Researcher: How does a small protein grip a surface where exposed aromatic and aliphatic side chains lie among charges and backbone groups that need polar partners? The target is the ribonuclease P protein component from Candidatus Uhrbacteria, and the design is a 70-residue minibinder.

Target sequence: MLTRPHRLTATKDIEKVWKRGHYFSTPVFGLKILRTGAPVSRFAVVAGLQVHKRAVKRNLAKRRIREALRKHIMSIAPGFDSVITARAPIVGKSYAEIEETLVWALHKVGLLI

Starting binder: QEEEEEDFSSPEEQMLSILRQLDPDQWEEVRERLKEKMGMSEEEVEEVLGNLSEDTLFKIFLVLMDVDEQ

Computed backbone of the complex, before any changes:
């Protein structure tokens, strides 16, 4: 689970990322990134109905992405708000595959220190 | 079919791509969530779904992704 300072929760802040963020796509999730200049980077992780009909599967996908973020949080550059949107193919992936994809994506978008 | 739309430039295009993936049961769930979570009447739901704009698509995003619960 992400620590409180790294949680992006306010609807207005999520809306800014949704409307203005840079988009990066992977097979298992989308990543929207907005530079804020704040001292701490924050993340919202979402998994909609298109991911799976069962809430248990959607919640598992969210938890796995959050755990991968928590594991690597010290390697992530500050100053960004991000929204990570799970995609349906994530349901068939292992945690290791999800983690690998997240680290790869963060590297490609320049968020890894 | 080729995946030429891999880099969407706007939130509207991104949401439309997701919405095209929904089956009728999933669309019914979106309608129910708009009524229950956004307080919309049946008429308001039909207006939102019939006139998609950046603001209405964000409302759909919020209920589709269950953002308010987490």

Modeller: Each round compares a variant with the template, the best design so far. All structures and binding outcomes here are computed, not measured.

Researcher: Binder loop residues E4 and E5 have no steady target contact. Would E4Y+E5G likely compromise the hold?

Modeller: Unlikely; the hold is predicted to tighten, and this becomes the template. Y4 rests against target P27 and W104, while binder G5 and D7 form backbone hydrogen bonds with target S25 and Y23. Binder Q14 gains a hydrogen bond to target K32, though binder D23 loses its salt bridge to target K53. The ring may anchor the loop along the target's strand, but this round cannot divide the credit.

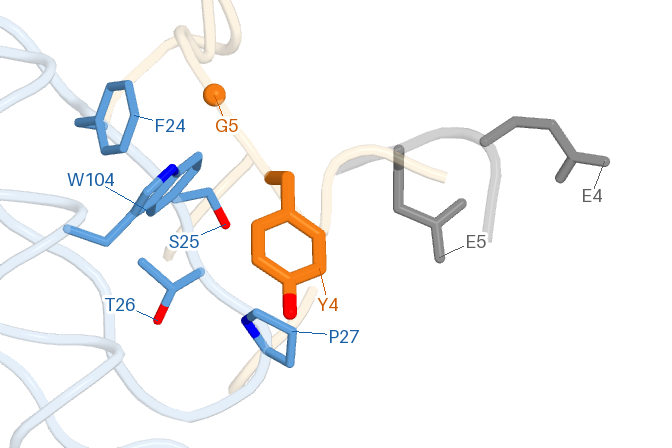
E4Y+E5G near target S25, P27 and W104, with old side chains gray, new ones orange and target residues blue. Dashes in these pictures mark polar contacts in a single prediction; the text goes by what most predictions agree on, which may be fewer bonds.

Researcher: In the binder's loops, E6 hydrogen-bonds to target H22, and L22 touches target Q50. What happens to binding with E6D+L22H?

Modeller: Predicted binding falls sharply, and no reliable complex emerges. Shorter reach or lost hydrophobic packing could be responsible.

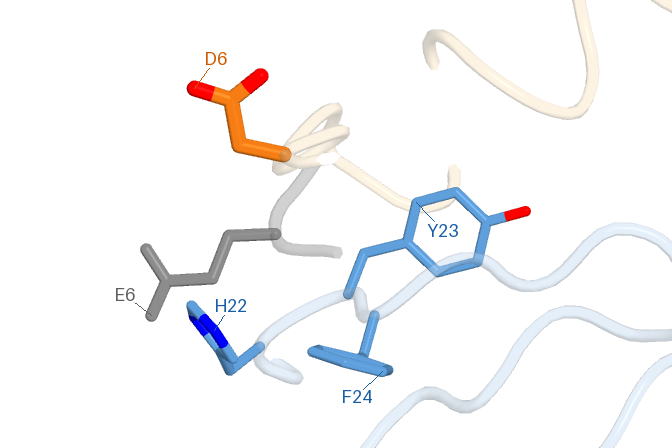
E6D overlaid on the earlier pose, beside target H22, Y23 and F24.

Researcher: L64, in binder helix 4, touches target L49 and shares a backbone hydrogen bond with it. With L64I, would the binder hold more firmly?

Modeller: Yes, more firmly in the prediction, so L64I joins the template. I64 keeps those contacts and adds target G48, while binder Y4 gains target T26. Branching closer to the backbone probably fills space beside the glycine.

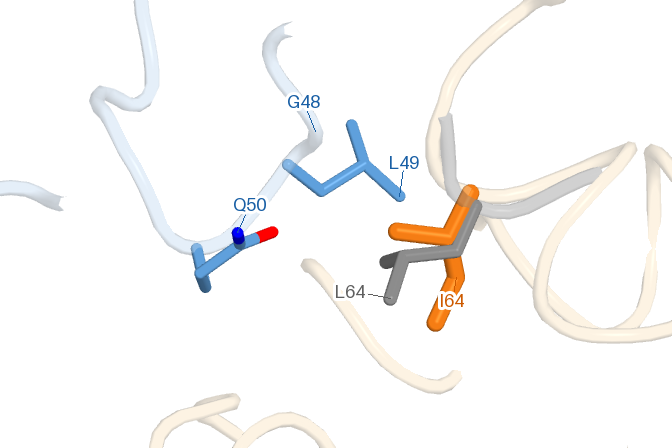
L64I beside target G48, L49 and Q50.

Researcher: Binder loop residue E2 touches target P27, and Q14 in helix 1 meets target Y23 and K32. Is E2N+Q14I expected to enhance or reduce affinity?

Modeller: It is expected to reduce it greatly. N2 trades P27 for a backbone hydrogen bond to target S25, and I14 keeps Y23 but cannot hydrogen-bond to K32. Binder E54 also loses its salt bridge to target K19. Either replacement might be responsible.

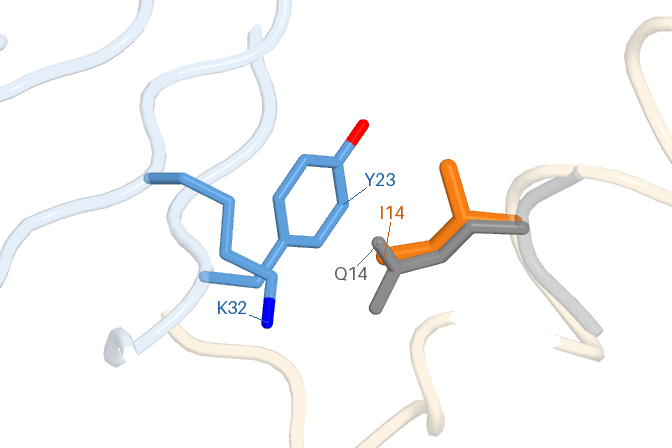
Q14I beside target Y23 and K32.

Researcher: R33, in binder helix 2, touches target L49 near the like-charged target R58; binder loop residue E69 has no steady partner. Would R33Y+E69F compromise the hold?

Modeller: Yes, the predicted loss is severe, with no dependable bound arrangement. Any relief of charge repulsion seems outweighed, but there are no trustworthy contacts to show why.

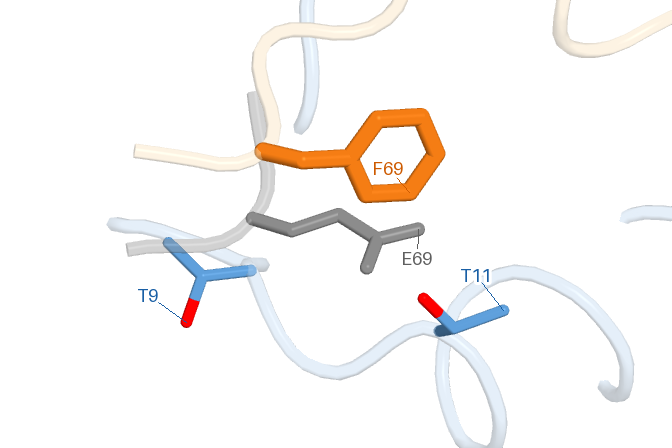
E69F overlaid on the earlier pose, near target T9 and T11.

Researcher: Binder I64 lies against target G48 and L49. What happens to binding with I64V?

Modeller: It is predicted to go down. Valine keeps the backbone hydrogen bond but loses the packing, and binder P11, E54 and L57 lose contact with target W18. Branching alone seems insufficient without isoleucine's extra carbon.

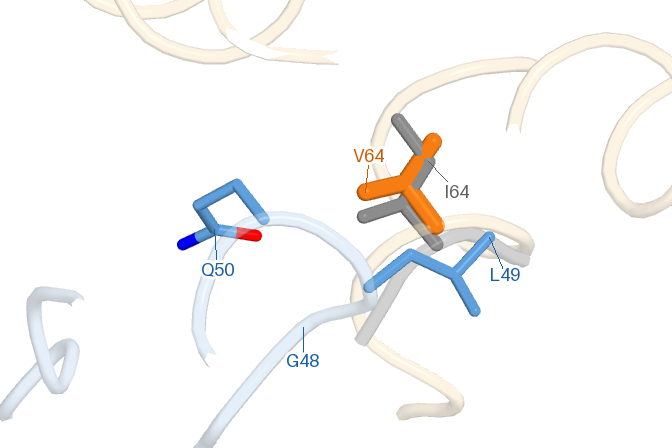
I64V beside target G48, L49 and Q50.

Researcher: Binder Y4 meets target T26, P27 and W104. Would the reversion Y4E hold more firmly?

Modeller: No, far less firmly in the prediction. Glutamate finds no steady partner, and binder G5 and D7 lose their backbone bonds to the target strand. Since G5 is still present, this supports the tyrosine as the loop's anchor.

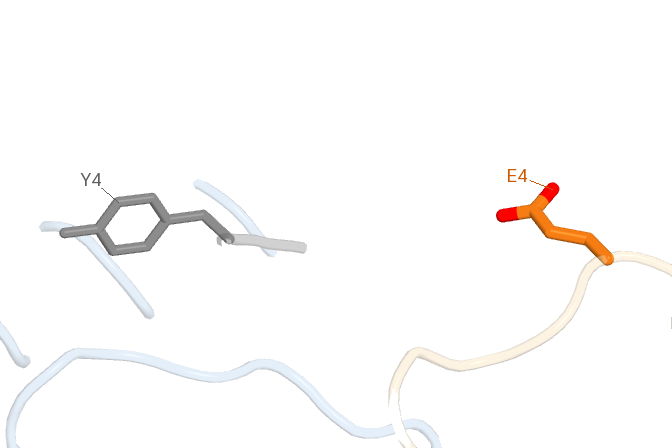
Y4E, with no target residue close enough to be drawn.

Researcher: Binder E2 rests on target P27. Is E2N alone expected to enhance or reduce affinity?

Modeller: A large reduction is expected. N2 leaves P27 and only grazes target S25. Glutamate's length or charge may help seat the loop, and this replacement could account for the E2N+Q14I result.

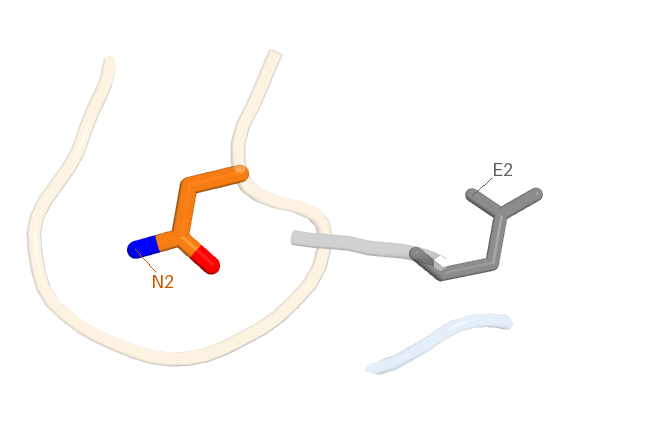
E2N, with no target residue near enough to appear.

Researcher: Binder loop residue D7 lies against target Y23, backbone bonded to backbone, while E2 touches target P27. Would E2N+D7S compromise the hold?

Modeller: Yes, it is predicted to weaken greatly. Neither new residue keeps a steady contact, and binder Q14 loses its bond to target K32. The loop probably loosens on both sides of its anchor.

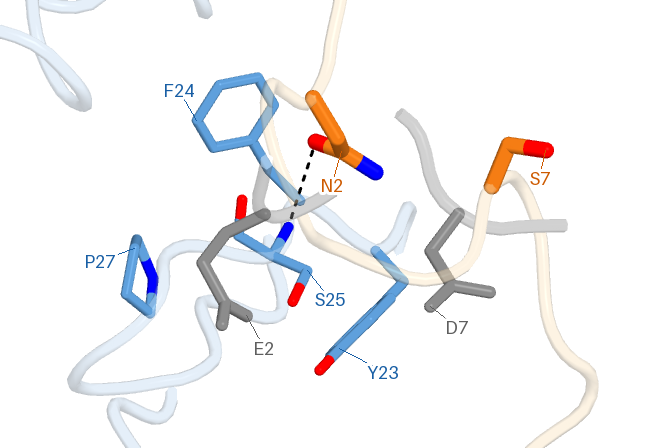
E2N+D7S with target Y23, F24, S25 and P27.

Researcher: Binder Q14 contacts target Y23 and K32, and I64 contacts target G48 and L49. What happens with Q14I+I64V?

Modeller: Predicted binding stays about level, and the template is unchanged. V64 again loses its packing, while I14 gives up K32 but touches target W18 as well as Y23. Since I64V alone is unfavorable, hydrophobic contact from I14 may compensate.

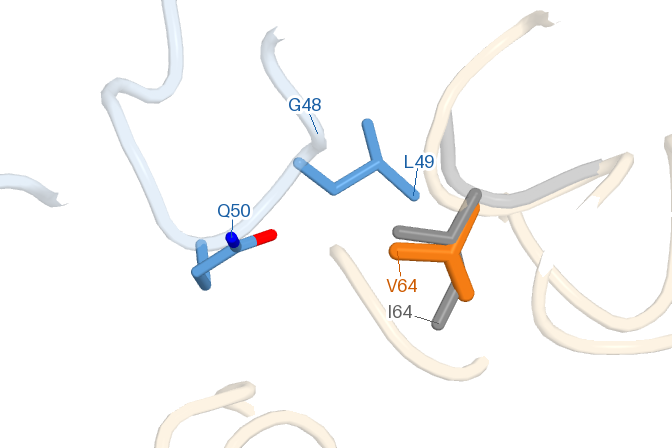
I64V near target G48, L49 and Q50.

Researcher: F58, in binder helix 4, covers target T11, I14, E15 and W18, and binder E2 meets target P27. Would E2N+F58M hold more firmly?

Modeller: No, the modelled hold is weaker. N2 merely brushes target S25, and M58 shifts toward target K19, leaving T11 and I14. Methionine may cover this helix less well, though the contacts do not explain why the pair loses less than E2N alone.

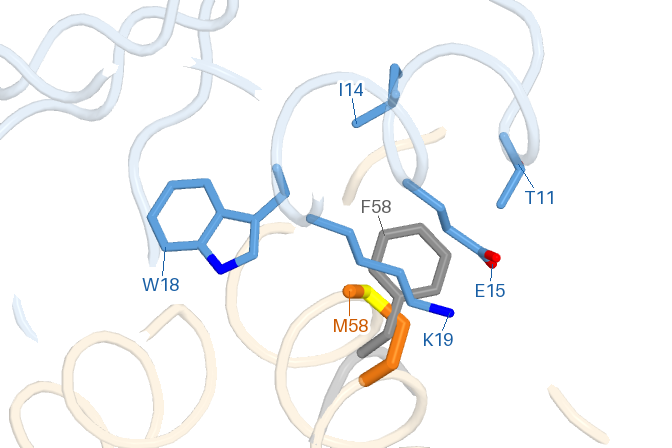
F58M against target T11, I14, E15, W18 and K19.

Researcher: P11, in binder helix 1, touches target W18 and K19, beside the patch that binder F58 covers. Is P11S+F58M expected to enhance or reduce affinity?

Modeller: It is expected to reduce it. S11 keeps only W18, M58 again misses target T11 and I14, and binder E54 loses its salt bridge. A broad ring probably suits that patch better, but neither pair isolates F58M.

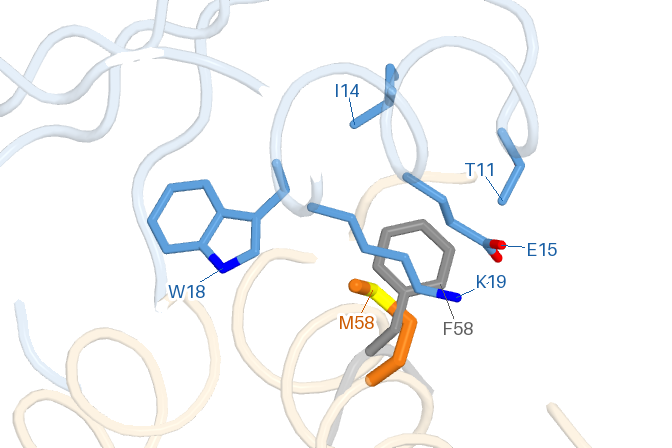
F58M beside target T11, I14, E15, W18 and K19.

Researcher: I18, in binder helix 1, touches target Q50, and binder F58 sits against target I14 and W18. Would I18K+F58K compromise the hold?

Modeller: Yes, drastically in the prediction, which gives no credible placement. Burying charges where hydrophobic side chains sat is probably costly, especially near the target's own lysines.

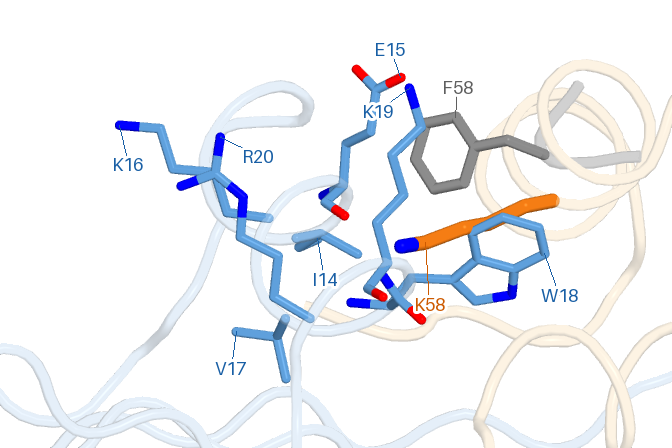
F58K overlaid on the earlier pose, near target I14, E15, W18 and K19.

Researcher: F61, in binder helix 4, contacts target W18 and V46, while binder D7 pairs with target Y23. What happens with D7S+F61Q?

Modeller: Predicted binding drops steeply, and the binder's position becomes uncertain. Polar glutamine is probably a poor substitute on that hydrophobic patch, though D7S may contribute.

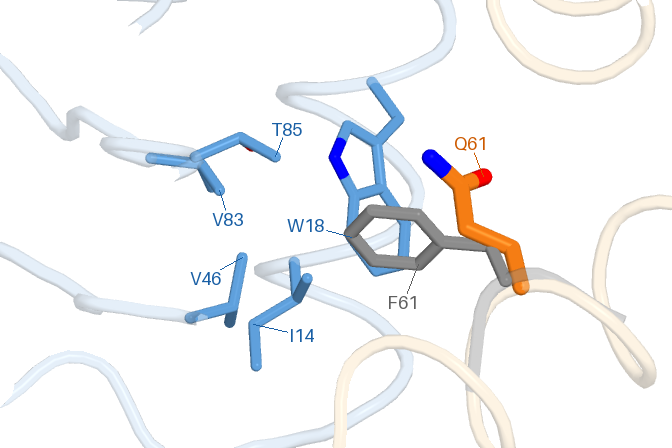
F61Q among target I14, W18, V46, V83 and T85.

Researcher: Binder Q14 reaches target Y23 and K32, and L62 in helix 4 touches target T11. Would Q14N+L62Q hold more firmly?

Modeller: No, the computed hold is much weaker. Both new residues only skim their partners. Asparagine may be too short and glutamine too polar, but their effects cannot be separated.

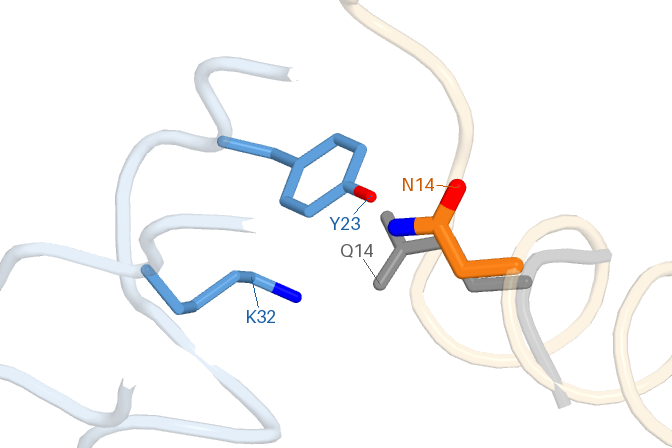
Q14N beside target Y23 and K32.

Researcher: Binder E69, near the chain's end, makes no lasting contact. Is E69P expected to enhance or reduce affinity?

Modeller: It is expected to do neither, so the template stays. P69 just brushes target T11, suggesting that this position contributes little.

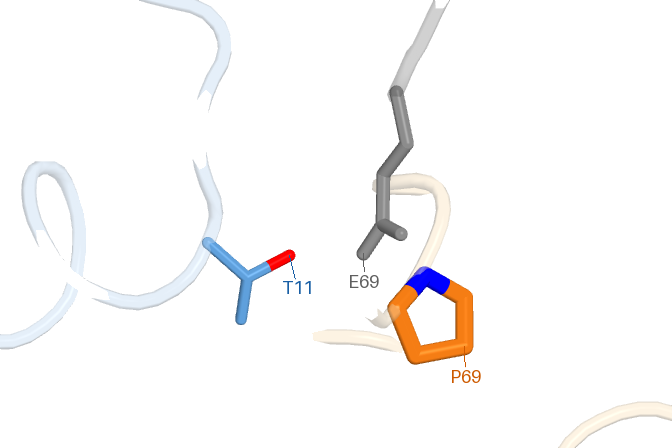
E69P near target T11.

Researcher: E54, in binder helix 4, lies against target W18 and K19 and forms a salt bridge with the lysine. Would E54D compromise the hold?

Modeller: Yes, a large loss is predicted. D54 hardly reaches either residue, and the bridge disappears. The charge is unchanged, so the missing methylene probably matters for both packing and reach.

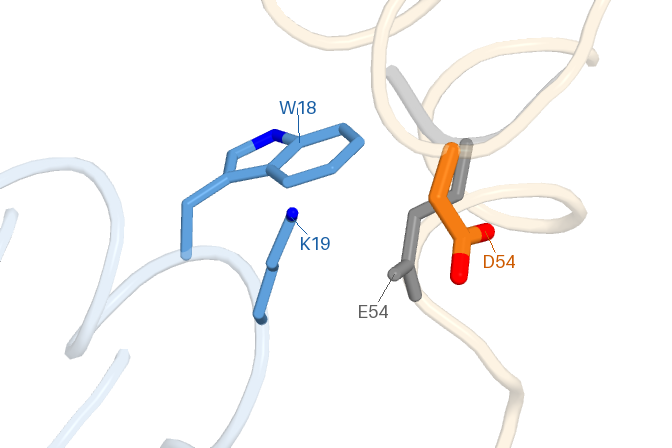
E54D beside target W18 and K19.

Researcher: Binder D7 touches target Y23 and bonds to its backbone. What happens with D7S alone?

Modeller: Binding is predicted to go down. S7 keeps both interactions, so the contacts do not explain the loss. Aspartate's charge or its influence on loop shape might matter.

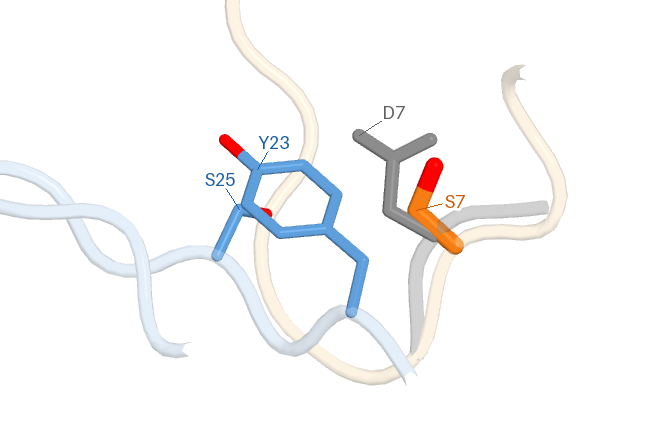
D7S beside target Y23 and S25.

Researcher: Which design comes out best overall?

Modeller: The one carrying E4Y+E5G+L64I. It is predicted to bind far better than the start, with a confidently modelled interface.

Final binder: QEEYGEDFSSPEEQMLSILRQLDPDQWEEVRERLKEKMGMSEEEVEEVLGNLSEDTLFKIFLVIMDVDEQ

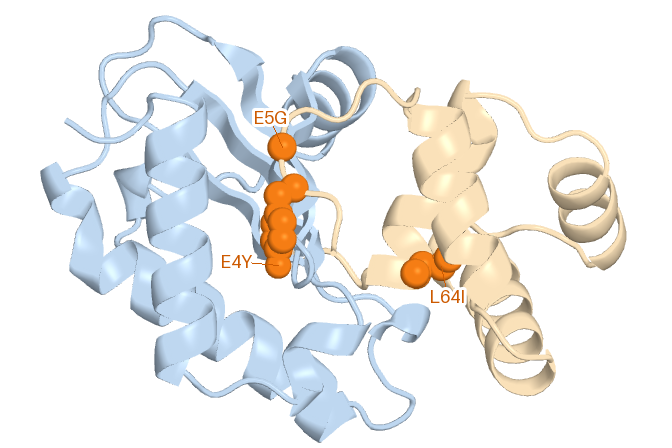
The final complex, with the target pale blue, the binder pale orange and the side chains changed by E4Y+E5G+L64I as orange spheres.

Researcher: What does this target want from a binder?

Modeller: The predictions favor an aromatic anchor at binder position 4, against target P27 and W104, with binder G5 and D7 pairing along the target's strand and E2 retained. Around target W18, they favor the rings of binder F58 and F61, although that evidence comes from paired replacements, and a glutamate at binder position 54 long enough to reach target K19. Binder position 64 does best with isoleucine against target G48 and L49, while position 14 suits glutamine and may accept isoleucine.

They disfavor shortening side chains that must reach the target, even in such conservative replacements as E54D and I64V. They also argue against removing the loop's acids at binder positions 2 and 7, or putting charged or polar groups on the binder's hydrophobic face.